# Mutating a minibinder against a Pseudomonas FxLYD protein

The target is an FxLYD domain-containing protein from Pseudomonas, possibly a single domain of it. Its site consists of strands rich in threonine, serine and valine, bordered by loop glycines and a phenylalanine.

Target sequence: MRKIVALAAMLLSSVVMADDRLSITDLRVVNVDGNSTVQGYARNETDASFGTTTIVFKVYDGAGNMVGNAVASGVGLGPGESWKFSAVSGQDFKTAKVTSVQIF

Starting 73-residue minibinder: DEDFPFSDNDEFFRAILRRSKNPRLRRLLRRFLREFRRYVRYVLRYDENSPEVRRMRRRLRRLYRAFRRELQQ

Here is the predicted structure of the unmutated complex.
Amino acid sequence: MRKIVALAAMLLSSVVMADDRLSITDLRVVNVDGNSTVQGYARNETDASFGTTTIVFKVYDGAGNMVGNAVASGVGLGPGESWKFSAVSGQDFKTAKVTSVQIF
Amino acid sequence: DEDFPFSDNDEFFRAILRRSKNPRLRRLLRRFLREFRRYVRYVLRYDENSPEVRRMRRRLRRLYRAFRRELQQ
């Protein structure tokens, strides 16, 4: 379950592969209307449509404490399409780490 | 107001609902989307690896498969 990231991962920090079917790029934490928000792009790497896509993040404050989850969800992601996602939490946070990708 | 999926890319399912007169297909899709929203709210607050979330994912998978079978008839 905690299978993460290739060992000799290069410094291409803009790509996260938490699930072979979905690649995540340009992952960053921004402030949107006073709320900490996780943004990035998720690309369907398969030749089939996804009915739904959910990305779950753990989010951390500036001291590195885990303070909650953030979730991005979307529907209808076609083959090779990219989705500019936005994931919110109820918490202020500084960093985020992908913990799961669920596709139906 | 209809409460469809969260993404601006949700037009796929909305288009199916607008075009289809099949009552079973519409019920399956609406039920799937309602359960999907419940799932998203749940994993925002709770451990996504819990037994409850695993059961939710199984239910969603069953509903989606039933919807897909109905769509293909």

Every structure and outcome here is predicted, not measured. Each design mutates the baseline, meaning the best binder so far. Residues are the binder's unless marked as the target's.

## Phe13→Arg and Leu44→Phe

For binding, is Phe13→Arg with Leu44→Phe an upgrade or a downgrade?

Prediction: A downgrade. In the baseline, Phe13 in helix 1 rests on target Gly51 and Val75, and Leu44 in helix 2 on target Ala70 and Val71. The variant cannot be placed reliably, so its contacts are unknown.

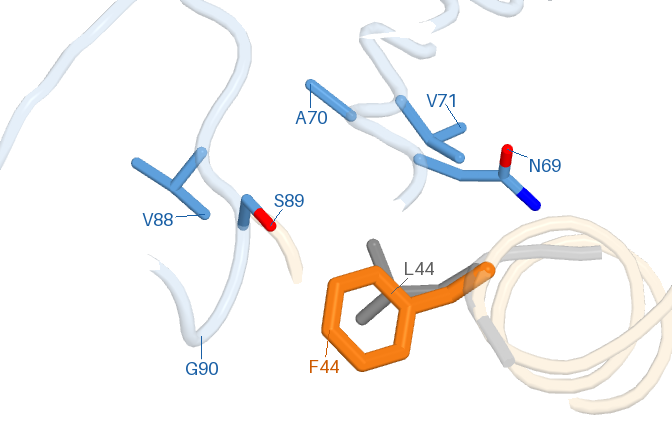
Leu44→Phe overlaid on the earlier pose near target Ala70 and Val71, with the old side chain gray, the new orange and target residues blue. Throughout, dashed lines are the polar contacts of just the one model drawn; the text goes by what most predictions agree on, which may be fewer bonds.

## Phe6→Val

Is the Phe6→Val variant expected to keep, gain or lose binding?

Prediction: Likely to keep it, and the baseline stands. Loop residue Phe6 only grazes target Ser73, and valine finds no lasting contact, so little seems at stake.

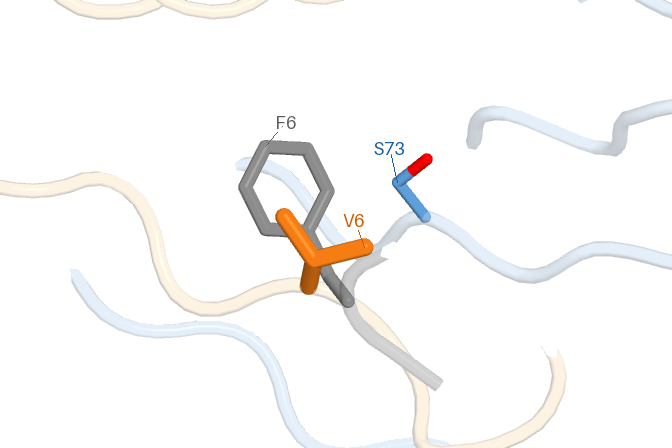
Phe6→Val beside target Ser73.

## Pro5→Glu and Phe36→Tyr

Do Pro5→Glu and Phe36→Tyr reduce predicted affinity?

Prediction: No, they raise it greatly, and both enter the baseline. Phe36 in helix 2 lies against target Thr52, Ser73 and Val75. Tyrosine still meets target Thr52 and hydrogen-bonds to target Thr54, Ser73 and the Thr53 backbone. Its hydroxyl plausibly suits this polar patch, though loop residue Glu5, newly brushing target Ser86, may contribute.

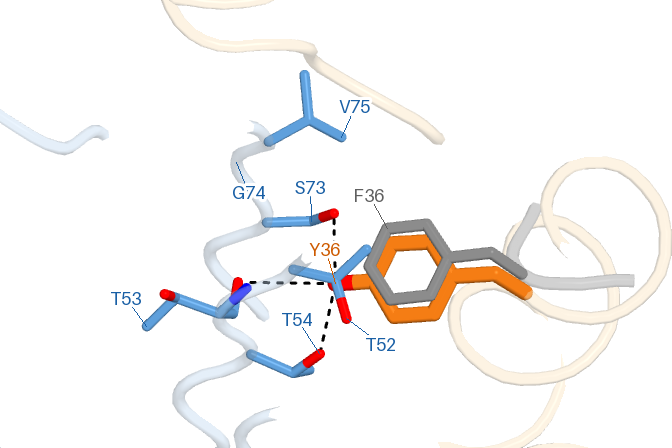
Phe36→Tyr among target Thr52, Thr53, Thr54 and Ser73.

## Phe12→Tyr

True or false: Phe12→Tyr would boost modelled affinity.

Prediction: True, it goes up, and Tyr12 is kept. This helix 1 ring retains target Gly76 and now also reaches target Gly51. Glycines leave their backbone exposed, and the longer side chain may cover it better.

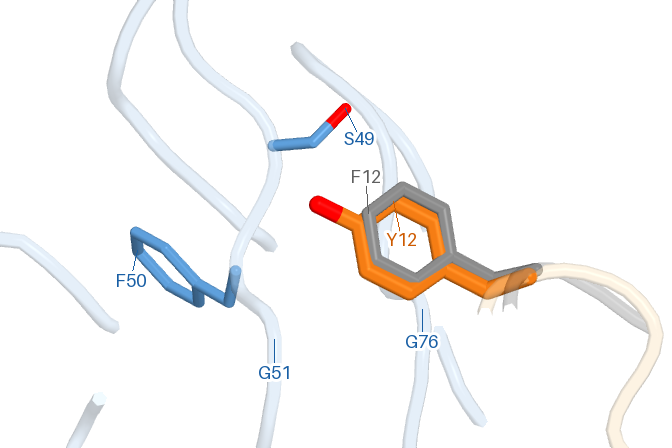
Phe12→Tyr near target Gly51 and Gly76.

## Phe32→Tyr and Leu60→Val

Is Phe32→Tyr with Leu60→Val an upgrade or a downgrade?

Prediction: A large downgrade. Tyr32 in helix 2 stays on target Thr52 and Phe104, adding a hydrogen bond to the threonine. Val60 in helix 3 still meets target Phe104, but Arg57 loses its hydrogen bond to target Gln102. Burying a hydroxyl or shortening the leucine may cost more than the new bond repays.

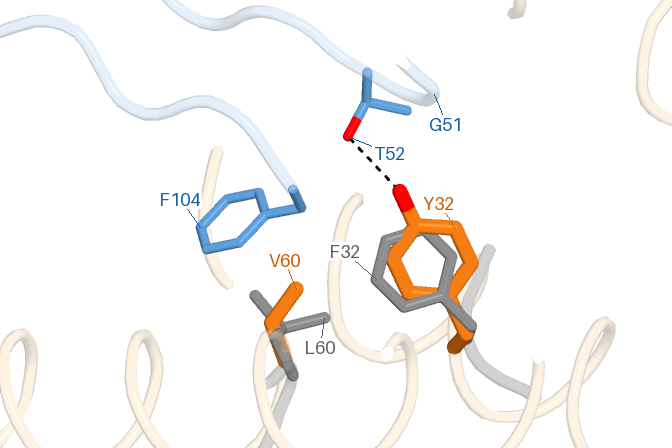
Phe32→Tyr and Leu60→Val around target Thr52 and Phe104.

## Glu2→Gln, Phe4→Tyr and Tyr64→Phe

With Glu2→Gln, Phe4→Tyr and Tyr64→Phe, is the design expected to keep, gain or lose binding?

Prediction: Likely to lose binding. Loop residue Phe4 leans on target Ser73 and Trp83, whereas Tyr4 does not, which may explain the drop. Position 2 stays off the interface, and either ring at 64 meets target Phe104.

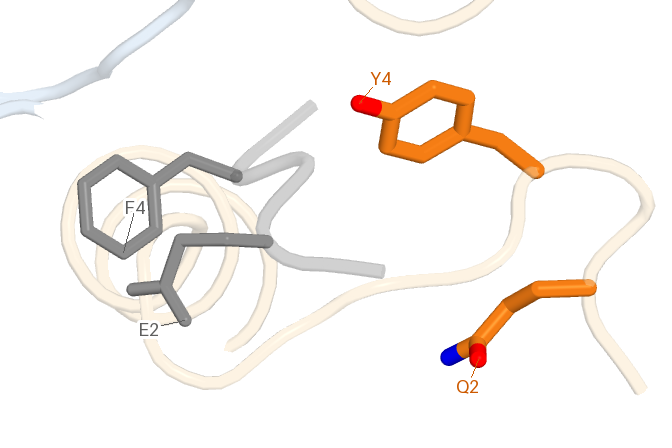
Phe4→Tyr and Glu2→Gln, with the old binder overlaid on the new pose and no target residue close enough to draw.

## Phe32→Tyr, Glu48→Arg and Arg57→Tyr

Do Phe32→Tyr, Glu48→Arg and Arg57→Tyr reduce computed affinity?

Prediction: Yes, sharply. In the baseline, Phe32 meets target Thr52 and Phe104, loop residue Glu48 hydrogen-bonds to target Thr99 and Ser100, and Arg57 in helix 3 to target Gln102. No dependable pose shows what replaces these contacts.

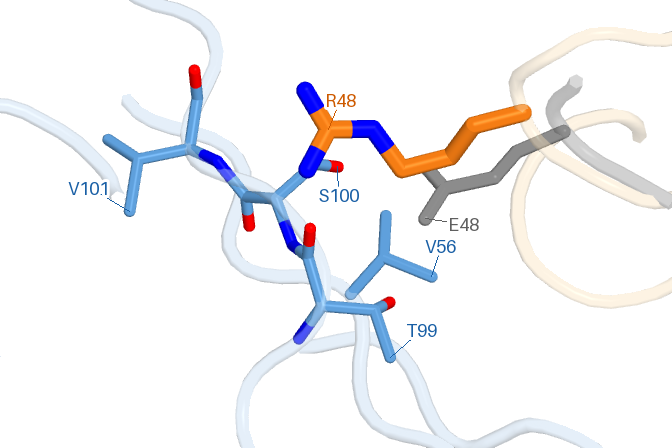
Glu48→Arg overlaid on the earlier pose near target Val56, Thr99 and Ser100.

## Phe4→Trp, Phe32→Gly and Tyr64→Ile

True or false: Phe4→Trp, Phe32→Gly and Tyr64→Ile would boost predicted affinity.

Prediction: False; it falls steeply. Gly32 gives up target Thr52 and Phe104, Trp4 merely skims target Ser73, and the binder shifts, although Ile64 retains target Phe104. Removing the ring at 32 probably leaves a gap.

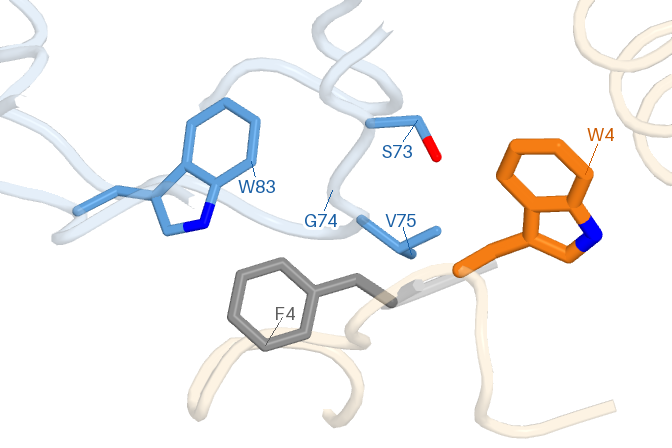
Phe4→Trp near target Ser73 and Trp83.

## Phe4→Asp, Tyr12→Asn and Leu44→Phe

Are Phe4→Asp, Tyr12→Asn and Leu44→Phe together an upgrade or a downgrade?

Prediction: A large downgrade. Asp4 leaves target Ser73 and Trp83, Asn12 exchanges the target glycines for a faint touch on target Ser49, and Phe44 trades target Ala70 for Ser89. Small polar side chains probably cannot replace the rings' broad surfaces.

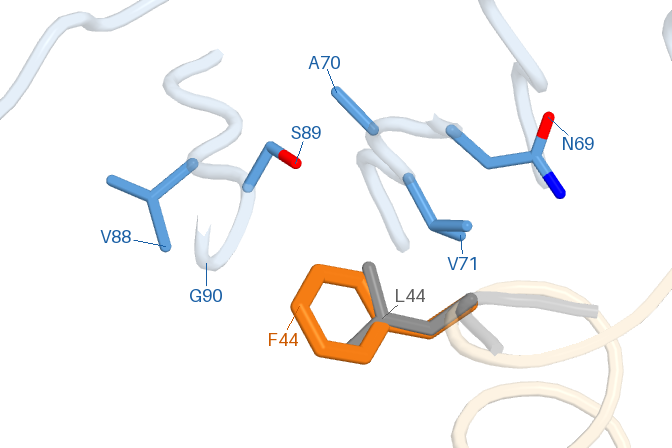
Leu44→Phe near target Ala70, Val71 and Ser89.

## Asp10→Lys, Phe13→Lys and Tyr36→Met

Should we expect Asp10→Lys, Phe13→Lys and Tyr36→Met to keep, gain or lose binding?

Prediction: Likely to lose a great deal. No trustworthy pose emerges. Asp10 only grazes target Val75, so likelier causes are a charge replacing Phe13 against that valine and methionine's lack of the Tyr36 hydroxyl.

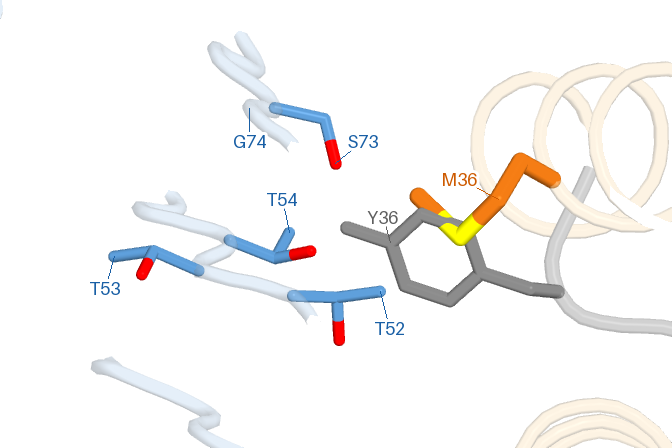
Tyr36→Met near target Thr52, Thr54 and Ser73.

## Val53→Ala

Does Val53→Ala reduce modelled affinity?

Prediction: Yes, it reduces it. Neither side chain at this helix 3 position holds a target contact, yet Tyr36 loses its hydrogen bond to target Ser73, and Tyr39 leaves target Thr54. Valine may support the fold that positions them.

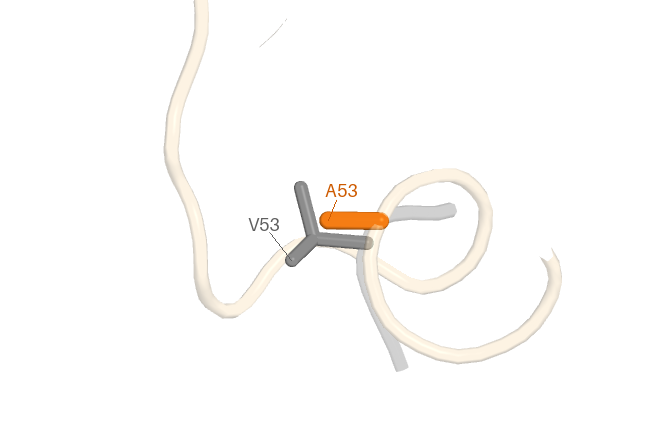
Val53→Ala, with no target residue close enough to draw.

## Phe4→Met and Val40→Tyr

True or false: Phe4→Met with Val40→Tyr would boost computed affinity.

Prediction: False; it drops sharply. Met4 loses the phenylalanine's contacts. Tyr40 in helix 2 extends from target Ser73 to Val71, while Tyr36 loses its bond to the target Thr53 backbone. The bulky ring may crowd its neighbour.

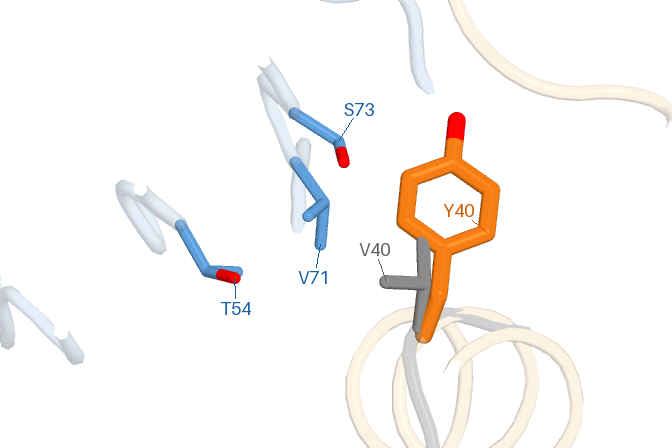
Val40→Tyr beside target Thr54, Val71 and Ser73.

## Val40→Leu, Tyr46→His and Glu48→Val

Are Val40→Leu, Tyr46→His and Glu48→Val together an upgrade or a downgrade?

Prediction: An upgrade, and all join the baseline. Leu40 keeps target Ser73 and adds target Thr54, while His46 preserves the backbone hydrogen bond to target Asn69. Val48 gives up glutamate's hydrogen bonds and nestles against target Val56 and Ser100. Closer nonpolar packing may outweigh the lost bonds, though no mutation is isolated.

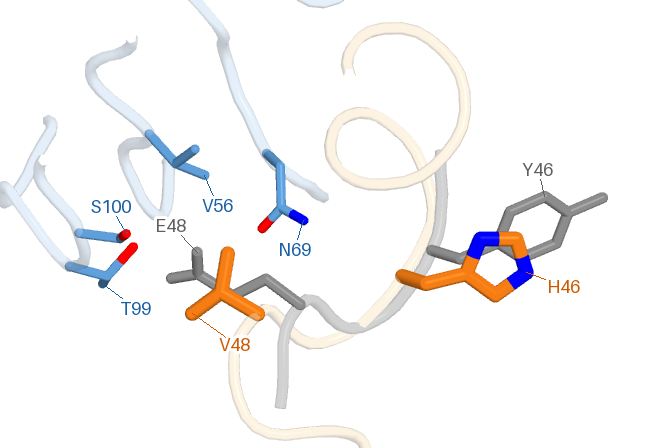
Glu48→Val and Tyr46→His near target Val56, Asn69 and Ser100.

## Asp10→Asn and Gln72→Ala

Is Asp10→Asn with Gln72→Ala expected to keep, gain or lose binding?

Prediction: Likely to keep it, leaving the baseline unchanged. Loop position 10 brushes target Val75 either way, and position 72 in helix 3 remains outside the interface.

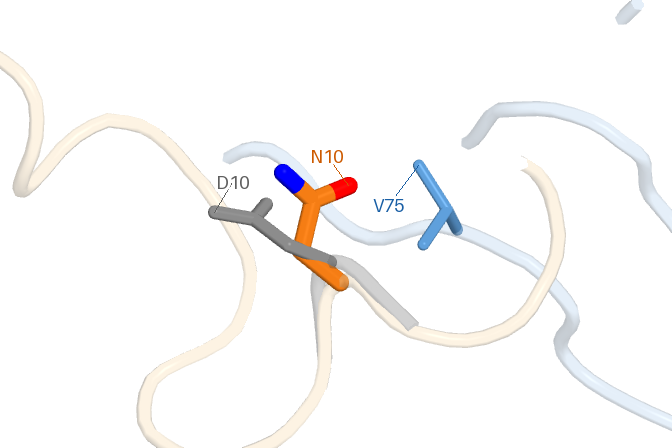
Asp10→Asn beside target Val75.

## Asp10→Asn, Leu44→Ala and Arg57→Val

Do Asp10→Asn, Leu44→Ala and Arg57→Val reduce predicted affinity?

Prediction: No, they raise it, and all are carried forward. Asn10 still brushes target Val75, and Ala44 trades leucine's packing for light touches on target Asn69 and Val71. Val57 stays against target Gln102 without arginine's hydrogen bonds, while Val48 gains target Thr99. These changes, mostly losses, do not readily explain the gain.

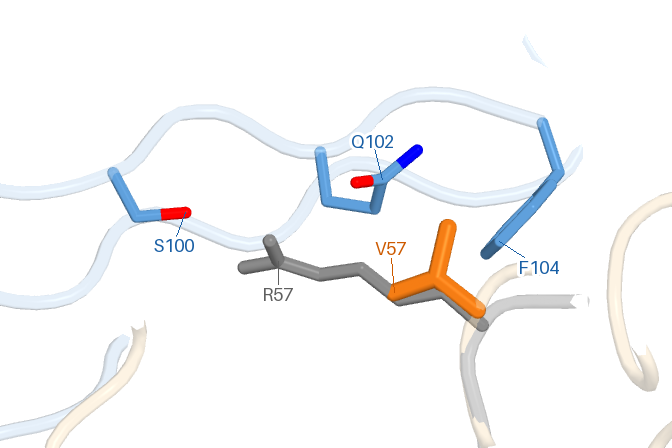
Arg57→Val near target Ser100, Gln102 and Phe104.

## Phe4→Glu, Tyr39→Phe and Arg68→Gln

True or false: Phe4→Glu, Tyr39→Phe and Arg68→Gln would boost modelled affinity.

Prediction: False; it goes down. Either ring at 39 in helix 2 meets target Thr54 and Gln102, and positions 4 and 68 lack lasting contacts in both baseline and variant. The contacts leave this loss unexplained.

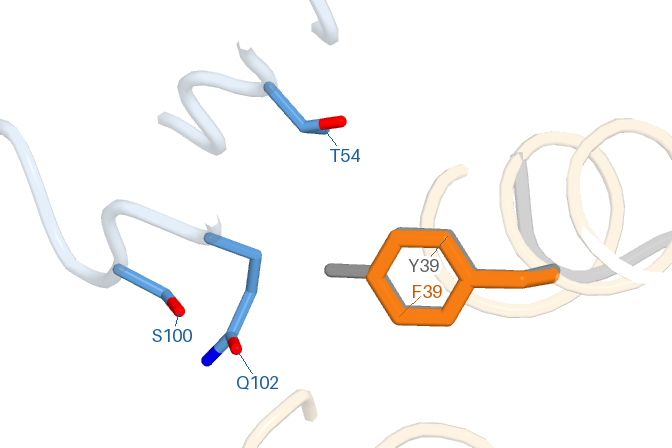
Tyr39→Phe near target Thr54 and Gln102.

## Phe4→Tyr, Phe6→Ile and Arg61→Leu

Are Phe4→Tyr, Phe6→Ile and Arg61→Leu together an upgrade or a downgrade?

Prediction: A downgrade. Phe6 rests on target Val75 in this baseline, and isoleucine loses that contact. Leu61 in helix 3 meets target Phe104 more fully than arginine, position 4 stays unengaged, and the binder shifts. The lost loop contact may contribute.

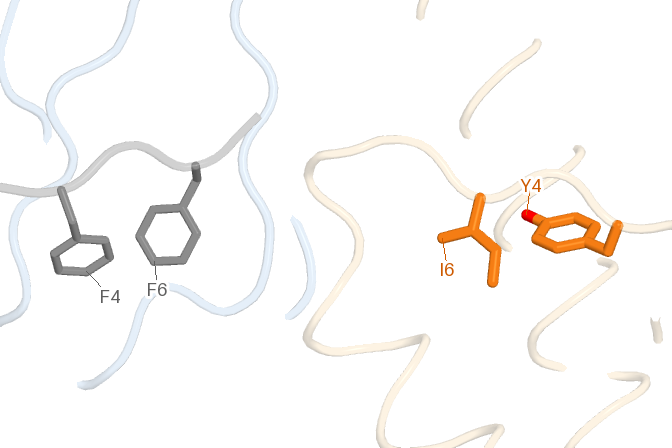
Phe6→Ile and Phe4→Tyr, with the old binder overlaid on the new pose and no target residue close enough to draw.

## What does this target want from a binder?

The best design carries Pro5→Glu, Asp10→Asn, Phe12→Tyr, Phe36→Tyr, Val40→Leu, Leu44→Ala, Tyr46→His, Glu48→Val and Arg57→Val. It is predicted to bind far better than the start, with a confidently modelled interface.

Final sequence: DEDFEFSDNNEYFRAILRRSKNPRLRRLLRRFLREYRRYLRYVARHDVNSPEVRRMVRRLRRLYRAFRRELQQ

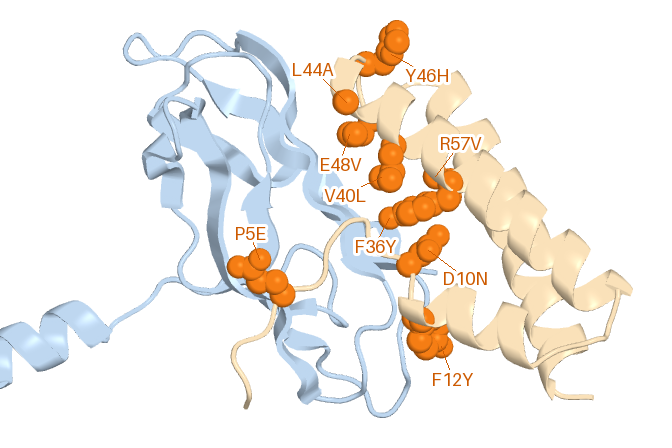
The final complex, with the target pale blue, the binder pale orange and side chains that differ from the start as orange spheres.

The predictions favor tyrosine at 36, hydrogen-bonding to target Thr54 and Ser73, with Tyr39 alongside. They favor aromatic rings at 12 and 13 over target Gly51, Val75 and Gly76, and Phe32, Leu60 and Tyr64 around target Phe104. Modest aliphatic side chains at 40, 48 and 57 appear to suit the strands, while Val43 and His46 make backbone hydrogen bonds to target Asn69.

They disfavor trimming Val53, even though it lies off the interface. Designs with a positive charge at 13, tyrosine or glycine at 32, an aromatic ring at 40 or 44, or a replacement for Phe4 also fare worse. Those mutations always come with others, so each is a caution rather than an isolated effect.